Engineer: The site on this HTH hxlR-type domain-containing protein sets glutamates among tyrosines, prolines and leucines, so a partner has to deal with charged and greasy surfaces side by side.

The target sequence is: MEIHYKDKVYFSGKDLALSAIGGRWKIAVIWCLLHDSPLRLSEIQKKLPQANQRMLIRQLRELEEDKIVTRYVYPVVPPKVEYELSEIGLQLEPVVTSICDWGDEFSVFVEKEANKAPGE

The starting minibinder, 83 residues long, is: GKREFARRVAEYTAQMDEIIREHERAMAALSDNDTLREARELHRKIMMLLLRLIHGEHMPDAKRKAAERELERLIREYRAAVQ

Structure prediction before any mutation:
Amino acid sequence: MEIHYKDKVYFSGKDLALSAIGGRWKIAVIWCLLHDSPLRLSEIQKKLPQANQRMLIRQLRELEEDKIVTRYVYPVVPPKVEYELSEIGLQLEPVVTSICDWGDEFSVFVEKEANKAPGE
Amino acid sequence: GKREFARRVAEYTAQMDEIIREHERAMAALSDNDTLREARELHRKIMMLLLRLIHGEHMPDAKRKAAERELERLIREYRAAVQ
């Protein structure tokens, strides 16, 4: 079965999901918004200091284009812009939580491997 | 059983629809930035709990009842904030 979305063809739900949320920075942004939204760009940047601002703007734009993130503009002068998850975006909570939980377990494994004496 | 879970899902879904409508009205009516942000934070927490309950067919009763108590608390806090 083929899935046609935004002038692209996807061959499974897994394919579509990885296209929409795959990658370190998209998962990281979604995590921030699951736990602390609404957030301004500067607040997201503070939580993800390793990502430069241009990269975060691109990630947020792509997530907004996929309707996972909603951009909110306050009705004030000058405009105040914040980001939050859409309803479909909030459904990612168990997915992102599972990734983070496994990552925590994997970090324990990685630390043990790094501390092994040679020949163990 | 499955019939009881389906009944609860119908109730949670109706509650979620009501909260969505309340939030739409609040966002249209409020102008204070701090109040708007607080309402959006509470709305997120409420929606996340409702989604967990809707998808929680195998959730232990104790955990489900704790989530329902927290949901009620958050809804009260939300309504107080947007008045």

How do they meet?

Analyst: Every structure and outcome here is computed, with nothing measured in a lab. The binder lays its second helix across the site. Its Asn33 and Leu36 rest on a target tyrosine, Arg37, Arg40 and Arg52 pair with glutamates, Arg44 hydrogen bonds to target backbone, and Met47, Met48 and Leu51 lie against a target helix. This is the working design until a trial improves on it.

Engineer: Is Asn33Arg/Arg37Leu likely to make the binder stickier toward the target?

Analyst: No, it is predicted to be far less sticky. In the working design, binder Asn33 rests on target Tyr74, while Arg37 forms salt bridges with target Glu43 and Glu82 and a hydrogen bond to the Pro38 backbone. The variant cannot be placed reliably. Leucine can make none of those bonds, a plausible cause, though the two changes are not separated.

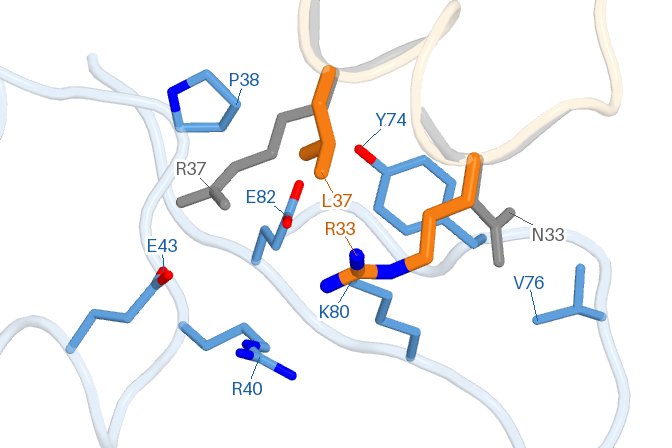
Asn33Arg/Arg37Leu laid onto the earlier pose, with old side chains gray, new ones orange, and target residues including Glu43, Tyr74 and Glu82 blue. In every panel, a dashed line is a polar contact in that particular model; only those that persist from model to model count as bonds in the text.

Engineer: Evaluate the effect of Ile20Tyr/Arg40His on affinity.

Analyst: Predicted affinity falls sharply. Binder Ile20 only grazes target Glu87, but Arg40 lies against target Pro38 and Tyr72, hydrogen bonds to Tyr74, and bridges Glu82 and Glu84. No dependable arrangement emerges for the variant. Histidine is shorter and mostly uncharged, which makes it the likelier culprit.

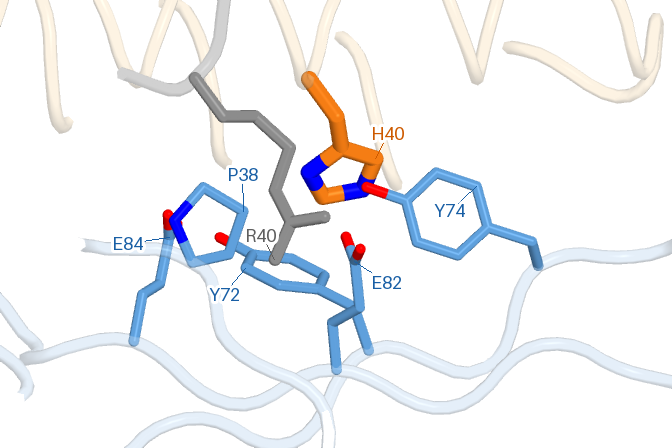
Arg40His with target Pro38, Tyr72, Tyr74, Glu82 and Glu84.

Engineer: Is the binder improved by Arg37Phe/Leu51His?

Analyst: It appears not; predicted binding is much worse. Phenylalanine cannot replace the binder's salt bridges to target Glu43 and Glu82, and histidine puts a polar ring where leucine meets target Leu90 and Gln91. Either could contribute, and the variant's placement is too uncertain to tell.

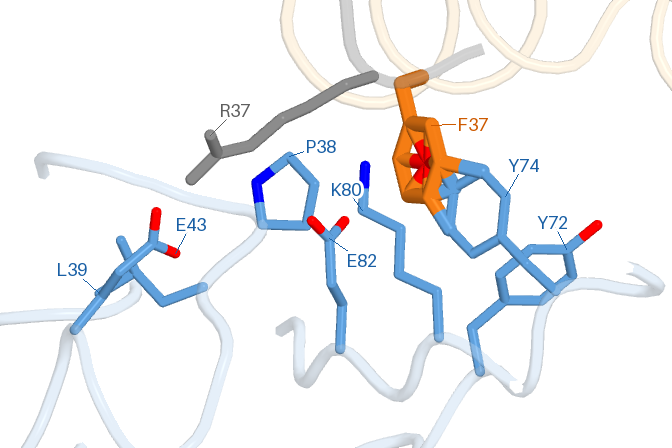
Arg37Phe with target residues including Pro38, Glu43 and Glu82.

Engineer: Is Met48Leu likely to make it stickier?

Analyst: Yes, it is predicted to be stickier, and Leu48 enters the working design. The leucine keeps methionine's contacts with target Leu90 and Glu93 but gives up Leu34. On the binder's first helix, Met27 now reaches target Tyr72. A less flexible side chain may seat the binder better, although the local contacts alone do not explain the gain.

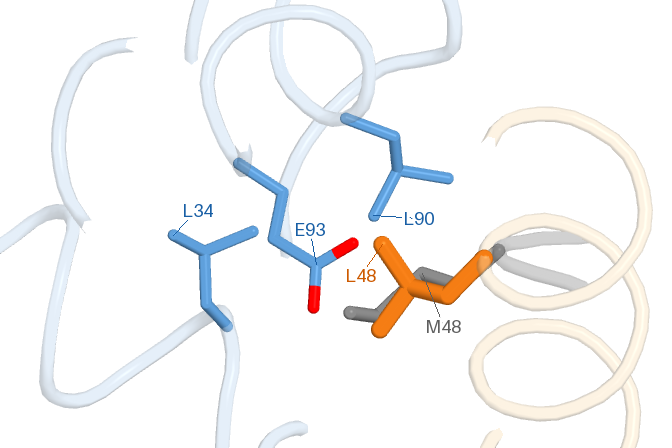
Met48Leu with target Leu34, Leu90 and Glu93.

Engineer: What does Met27Gln do to affinity?

Analyst: Computed affinity decreases. Glutamine does not maintain methionine's contact with target Tyr72, and binder Arg40 loses its salt bridges to target Glu82 and Glu84. That indirect loss may matter more than the tyrosine contact itself.

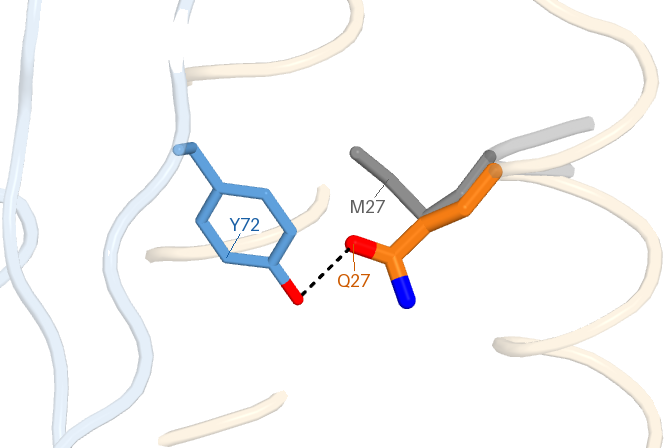
Met27Gln with target Tyr72.

Engineer: Does Asn33Val/Arg37Asn improve the binder?

Analyst: It appears not; modelled binding worsens greatly. Valine replaces the asparagine resting on target Tyr74, and the new asparagine at binder position 37 has neither arginine's reach nor its charge for target Glu43 and Glu82. I suspect the latter change, but there is no trustworthy pose to inspect.

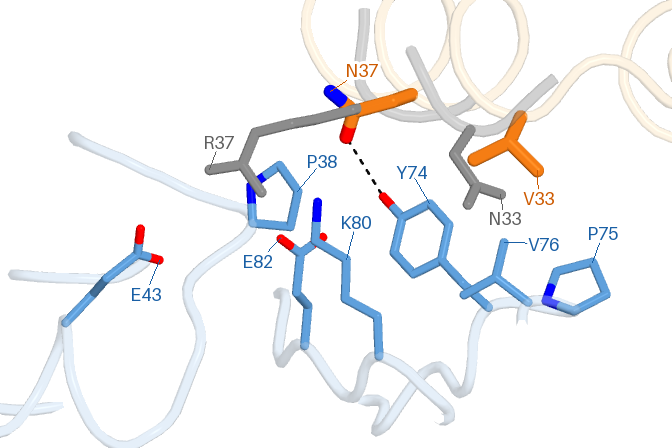
Asn33Val/Arg37Asn with target residues including Glu43, Tyr74 and Glu82.

Engineer: Would Arg40Leu make it stickier?

Analyst: No, the prediction is far less sticky. The variant has no well-defined position on the target. Leucine offers hydrocarbon for target Pro38 and Tyr72, but cannot hydrogen bond to Tyr74 or pair with Glu82 and Glu84. Since this change stands alone, it suggests that arginine's long, charged side chain is needed here.

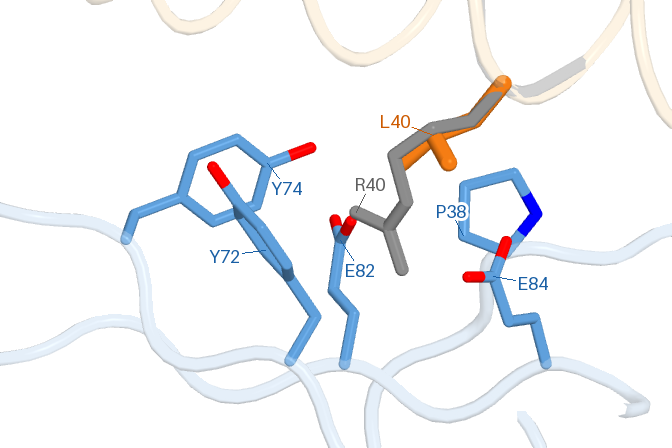
Arg40Leu laid onto the earlier pose, with target Pro38, Tyr72, Tyr74, Glu82 and Glu84.

Engineer: Evaluate the effect of Ile20Arg/Glu41Lys on affinity.

Analyst: Predicted affinity increases, and both changes are carried forward. Binder Arg20 turns a simple contact with target Glu87 into a salt bridge. Lys41, like the glutamate before it, only brushes target Ser37 and Pro38, though reversing its charge may suit this acidic surface. Binder Met47 also settles against target Glu87, and Arg37 shifts its packing from target Pro38 to Glu82. Neither change can take sole credit.

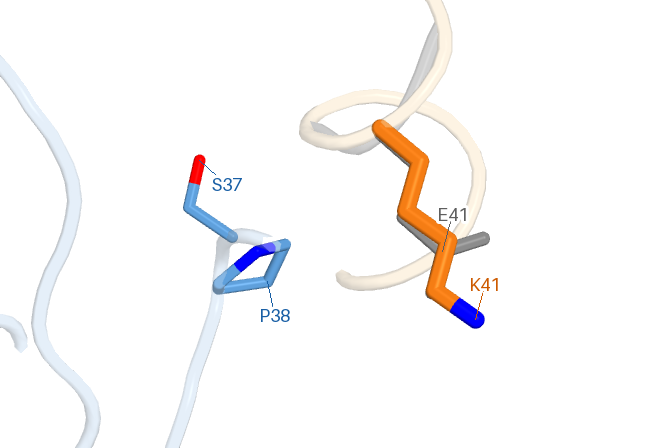
Glu41Lys with target Ser37 and Pro38.

Engineer: Is the binder improved by Leu51Thr/Arg52Trp?

Analyst: It appears not; predicted binding is far worse. Neither new residue keeps a stable contact, so the packing against target Leu90 and Gln91 goes, along with the salt bridge to Glu93. Binder Met47 also comes off target Leu90, suggesting that this end of the interface loosens.

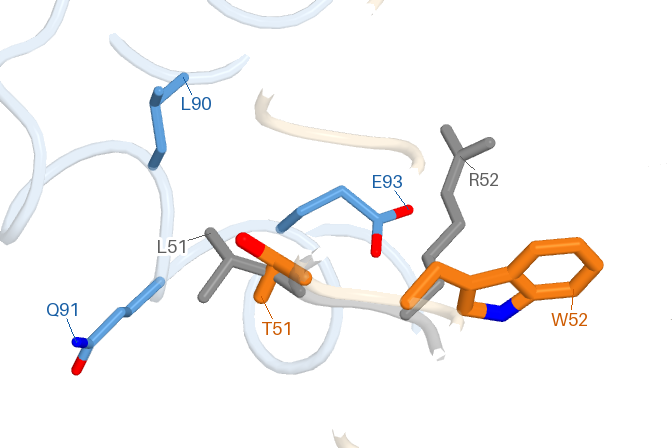
Leu51Thr/Arg52Trp with target Leu90, Gln91 and Glu93.

Engineer: Is Arg44Phe likely to make it stickier?

Analyst: No, it is expected to be much less sticky. Binder Arg44 hydrogen bonds to the backbone of target Leu34, His35 and Ser37, where a helix ends, and to the Ser37 side chain. Phenylalanine lies against target Leu34, Ser37 and Leu90, while binder Met47 loses its contact with that last leucine. Helix ends expose carbonyl oxygens, and packing apparently cannot compensate for the lost bonds to them.

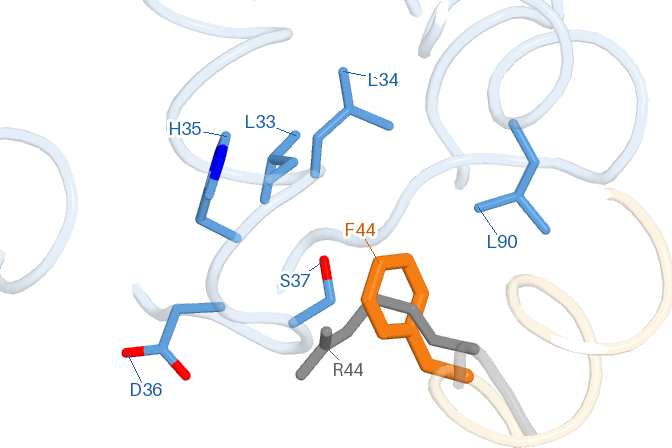
Arg44Phe with target residues including Leu34, His35, Ser37 and Leu90.

Engineer: How does Leu36Ile/Arg40Gly affect affinity?

Analyst: Computed affinity drops steeply. Binder Ile36 keeps the contact with target Tyr74 and adds Pro75, but Gly40 merely skims target Pro38. With no side chain, it loses both salt bridges and the hydrogen bond. That probably drives the result, in line with Arg40Leu.

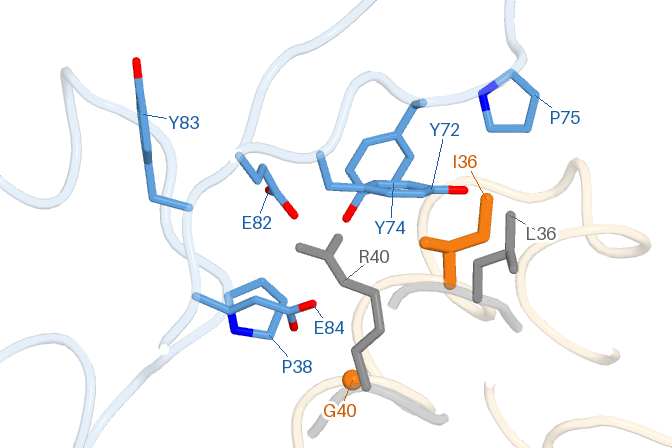
Leu36Ile/Arg40Gly with target residues including Pro38, Tyr74, Pro75, Glu82 and Glu84.

Engineer: Does Arg37Gln/Arg52Ala improve the binder?

Analyst: It appears not; modelled binding worsens. Binder Gln37 hydrogen bonds to target Glu82, in place of two salt bridges and a backbone bond, and Ala52 gives up the pairing with target Glu93. The remaining hydrogen bond may be why the loss is milder than in the earlier trials at binder position 37, though each had a different companion change.

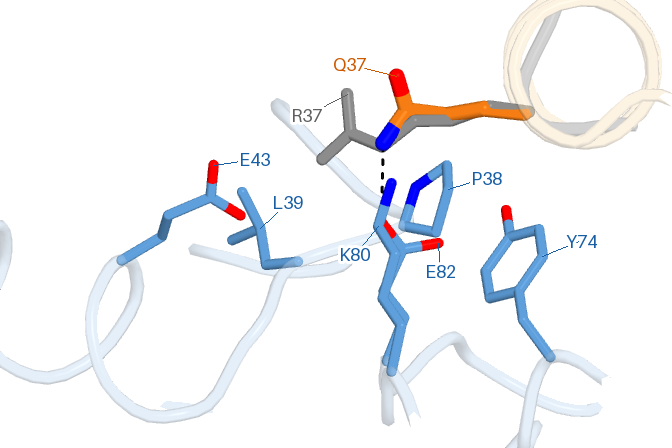
Arg37Gln with target residues including Pro38, Glu43 and Glu82.

Engineer: Would Met27Leu make it stickier?

Analyst: No, predicted binding is about the same, so methionine stays. Leucine rests on target Tyr72 as methionine does, and the two nonpolar side chains seem interchangeable here.

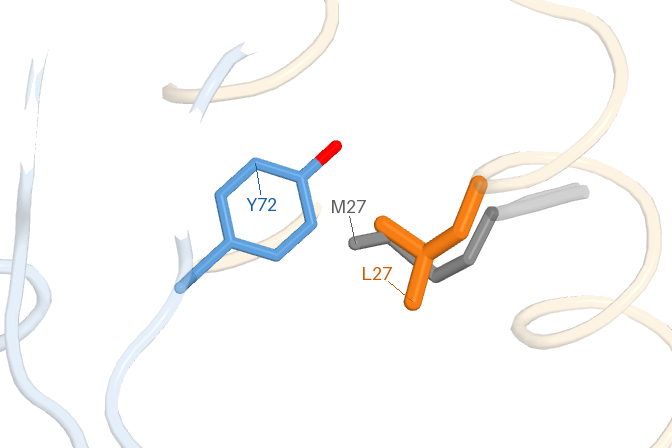
Met27Leu with target Tyr72.

Engineer: Evaluate the effect of Met47Gln/Leu48Val on affinity.

Analyst: Predicted affinity decreases greatly. In the working design both binder residues cover target Leu90, with the methionine also on Glu87 and the leucine on Glu93. The variant yields no reliable complex. Making one residue polar and the other shorter plausibly spoils that cover, but their shares are unknown.

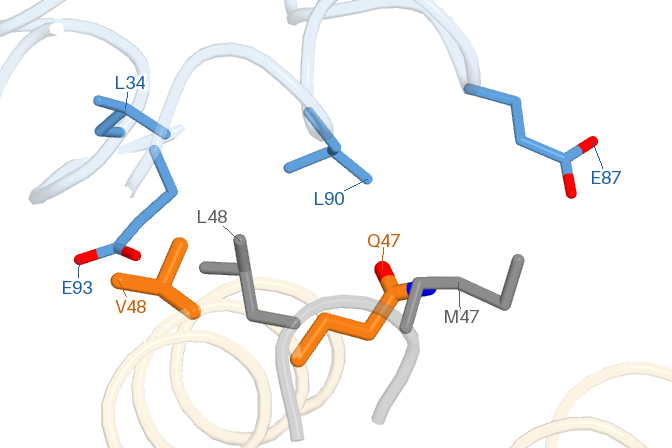
Met47Gln/Leu48Val with target Leu34, Glu87, Leu90 and Glu93.

Engineer: Is the binder improved by Leu51Glu/Arg52Lys?

Analyst: It appears not; computed binding worsens. Binder Glu51 leaves target Leu90 and hardly reaches Gln91, while Lys52 only grazes target Glu93 despite keeping a positive charge. Binder Arg44 loses its bond to the target His35 backbone, although Arg20 gains packing on target Glu87. Lysine's shorter reach and an added acid near an acidic surface could both contribute.

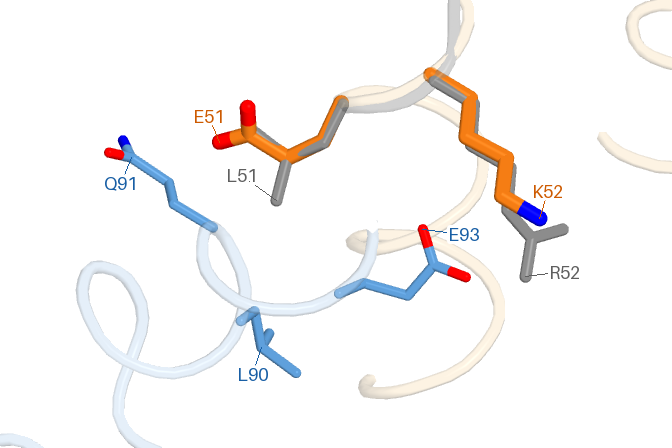
Leu51Glu/Arg52Lys with target Leu90, Gln91 and Glu93.

Engineer: Is Met27Thr/Leu51Asn likely to make it stickier?

Analyst: No, the prediction is essentially unchanged, and neither change is kept. Binder Thr27 makes only glancing contact with target Tyr72, as does Asn51 with target Leu90 and Gln91. New packing by binder Arg20 on target Glu87, and binder Leu36 on target Tyr72, may compensate. Neither position seems strictly to need a nonpolar residue.

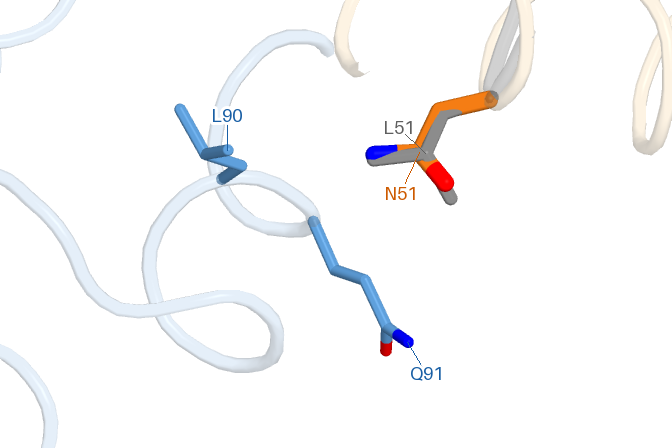
Leu51Asn with target Leu90 and Gln91.

Engineer: What does Asn33Met/His55Arg do to affinity?

Analyst: Predicted affinity increases, and both changes join the working design. Binder Met33 keeps the contact with target Tyr74 and extends to Lys80. Where histidine had no lasting contact, Arg55 forms a salt bridge with target Glu93 and lies on Pro94. Binder Leu36 also gains target Pro75, and Arg37 no longer sits close to the like charge of target Lys80. Both ends of the interface grow, so either change could be responsible.

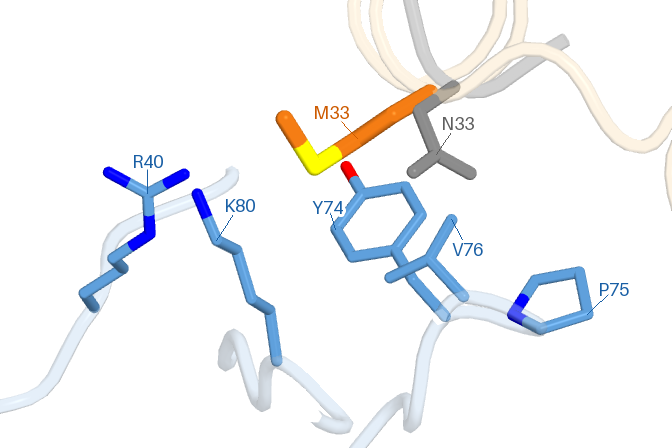
Asn33Met with target residues including Tyr74, Pro75 and Lys80.

Engineer: Does Leu36Arg improve the binder?

Analyst: It appears not; modelled binding worsens. The arginine packs against and hydrogen bonds to target Tyr72, but abandons Tyr74 and Pro75, and binder Arg37 loses its packing on target Glu82. Those two rings in the target loop seem better served by a compact nonpolar side chain.

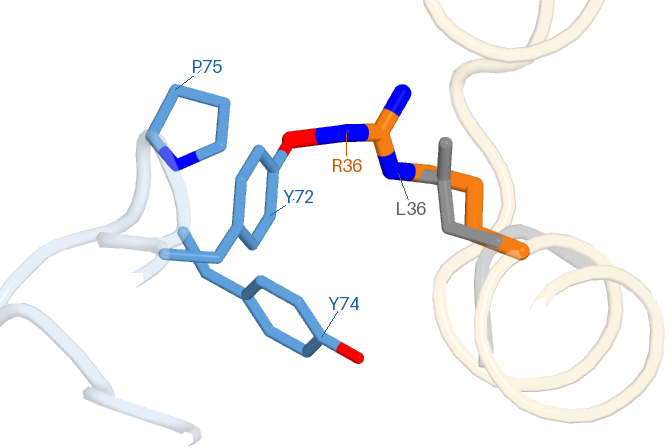
Leu36Arg with target Tyr72, Tyr74 and Pro75.

Engineer: Would Ser31Glu make it stickier?

Analyst: No, predicted binding is about the same, so serine stays. This binder loop residue only brushes target Pro75 and Val76, and glutamate finds no consistent partner, so there seems little to lose or gain.

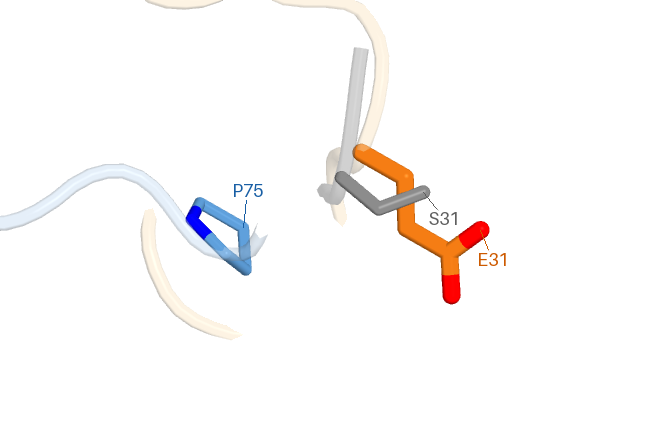
Ser31Glu with target Pro75.

Engineer: Which design comes out best overall?

Analyst: The one carrying Ile20Arg/Asn33Met/Glu41Lys/Met48Leu/His55Arg. It is predicted to bind far better than the start, with a confidently modelled interface.

Its sequence is: GKREFARRVAEYTAQMDEIRREHERAMAALSDMDTLREARKLHRKIMLLLLRLIRGEHMPDAKRKAAERELERLIREYRAAVQ

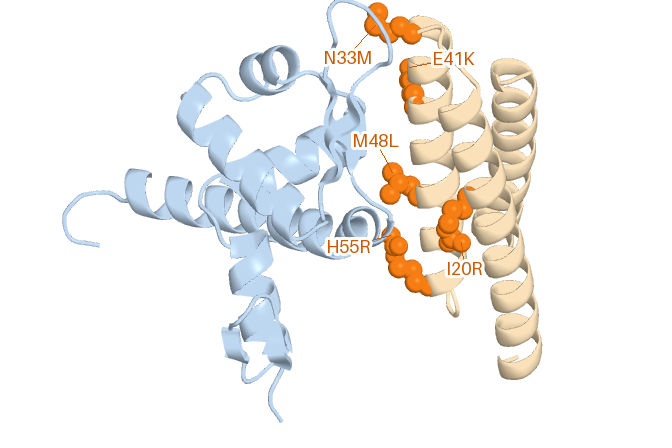
The whole final complex, with the target pale blue, the binder pale orange, and side chains that differ from the start as orange spheres.

Engineer: So what does this target want from a binder?

Analyst: The predictions favor a helix with precisely placed arginines: binder Arg40 for target Glu82, Glu84 and Tyr74, Arg44 for the target backbone around Leu34 to Ser37, and Arg37 for target Glu43 and Glu82. Single changes support the first two, while the third rests on paired changes. At the edges, also judging from pairs, they favor binder Arg20 facing target Glu87, Lys41 beside target Pro38, and Arg52 and Arg55 facing target Glu93.

They also favor nonpolar side chains in two patches: binder Met33 and Leu36 on the target's Tyr74 loop, and binder Met47 and Leu48 along the target helix bearing Glu87 and Leu90. Binder positions 27, 31 and 51 allow some variation, although glutamine at 27 fares worse. Avoid trading the central arginines for neutral residues, altering binder positions 51 and 52 together at the cost of their salt bridge, or assuming that positive charge helps everywhere, since arginine at binder position 36 is predicted to weaken binding.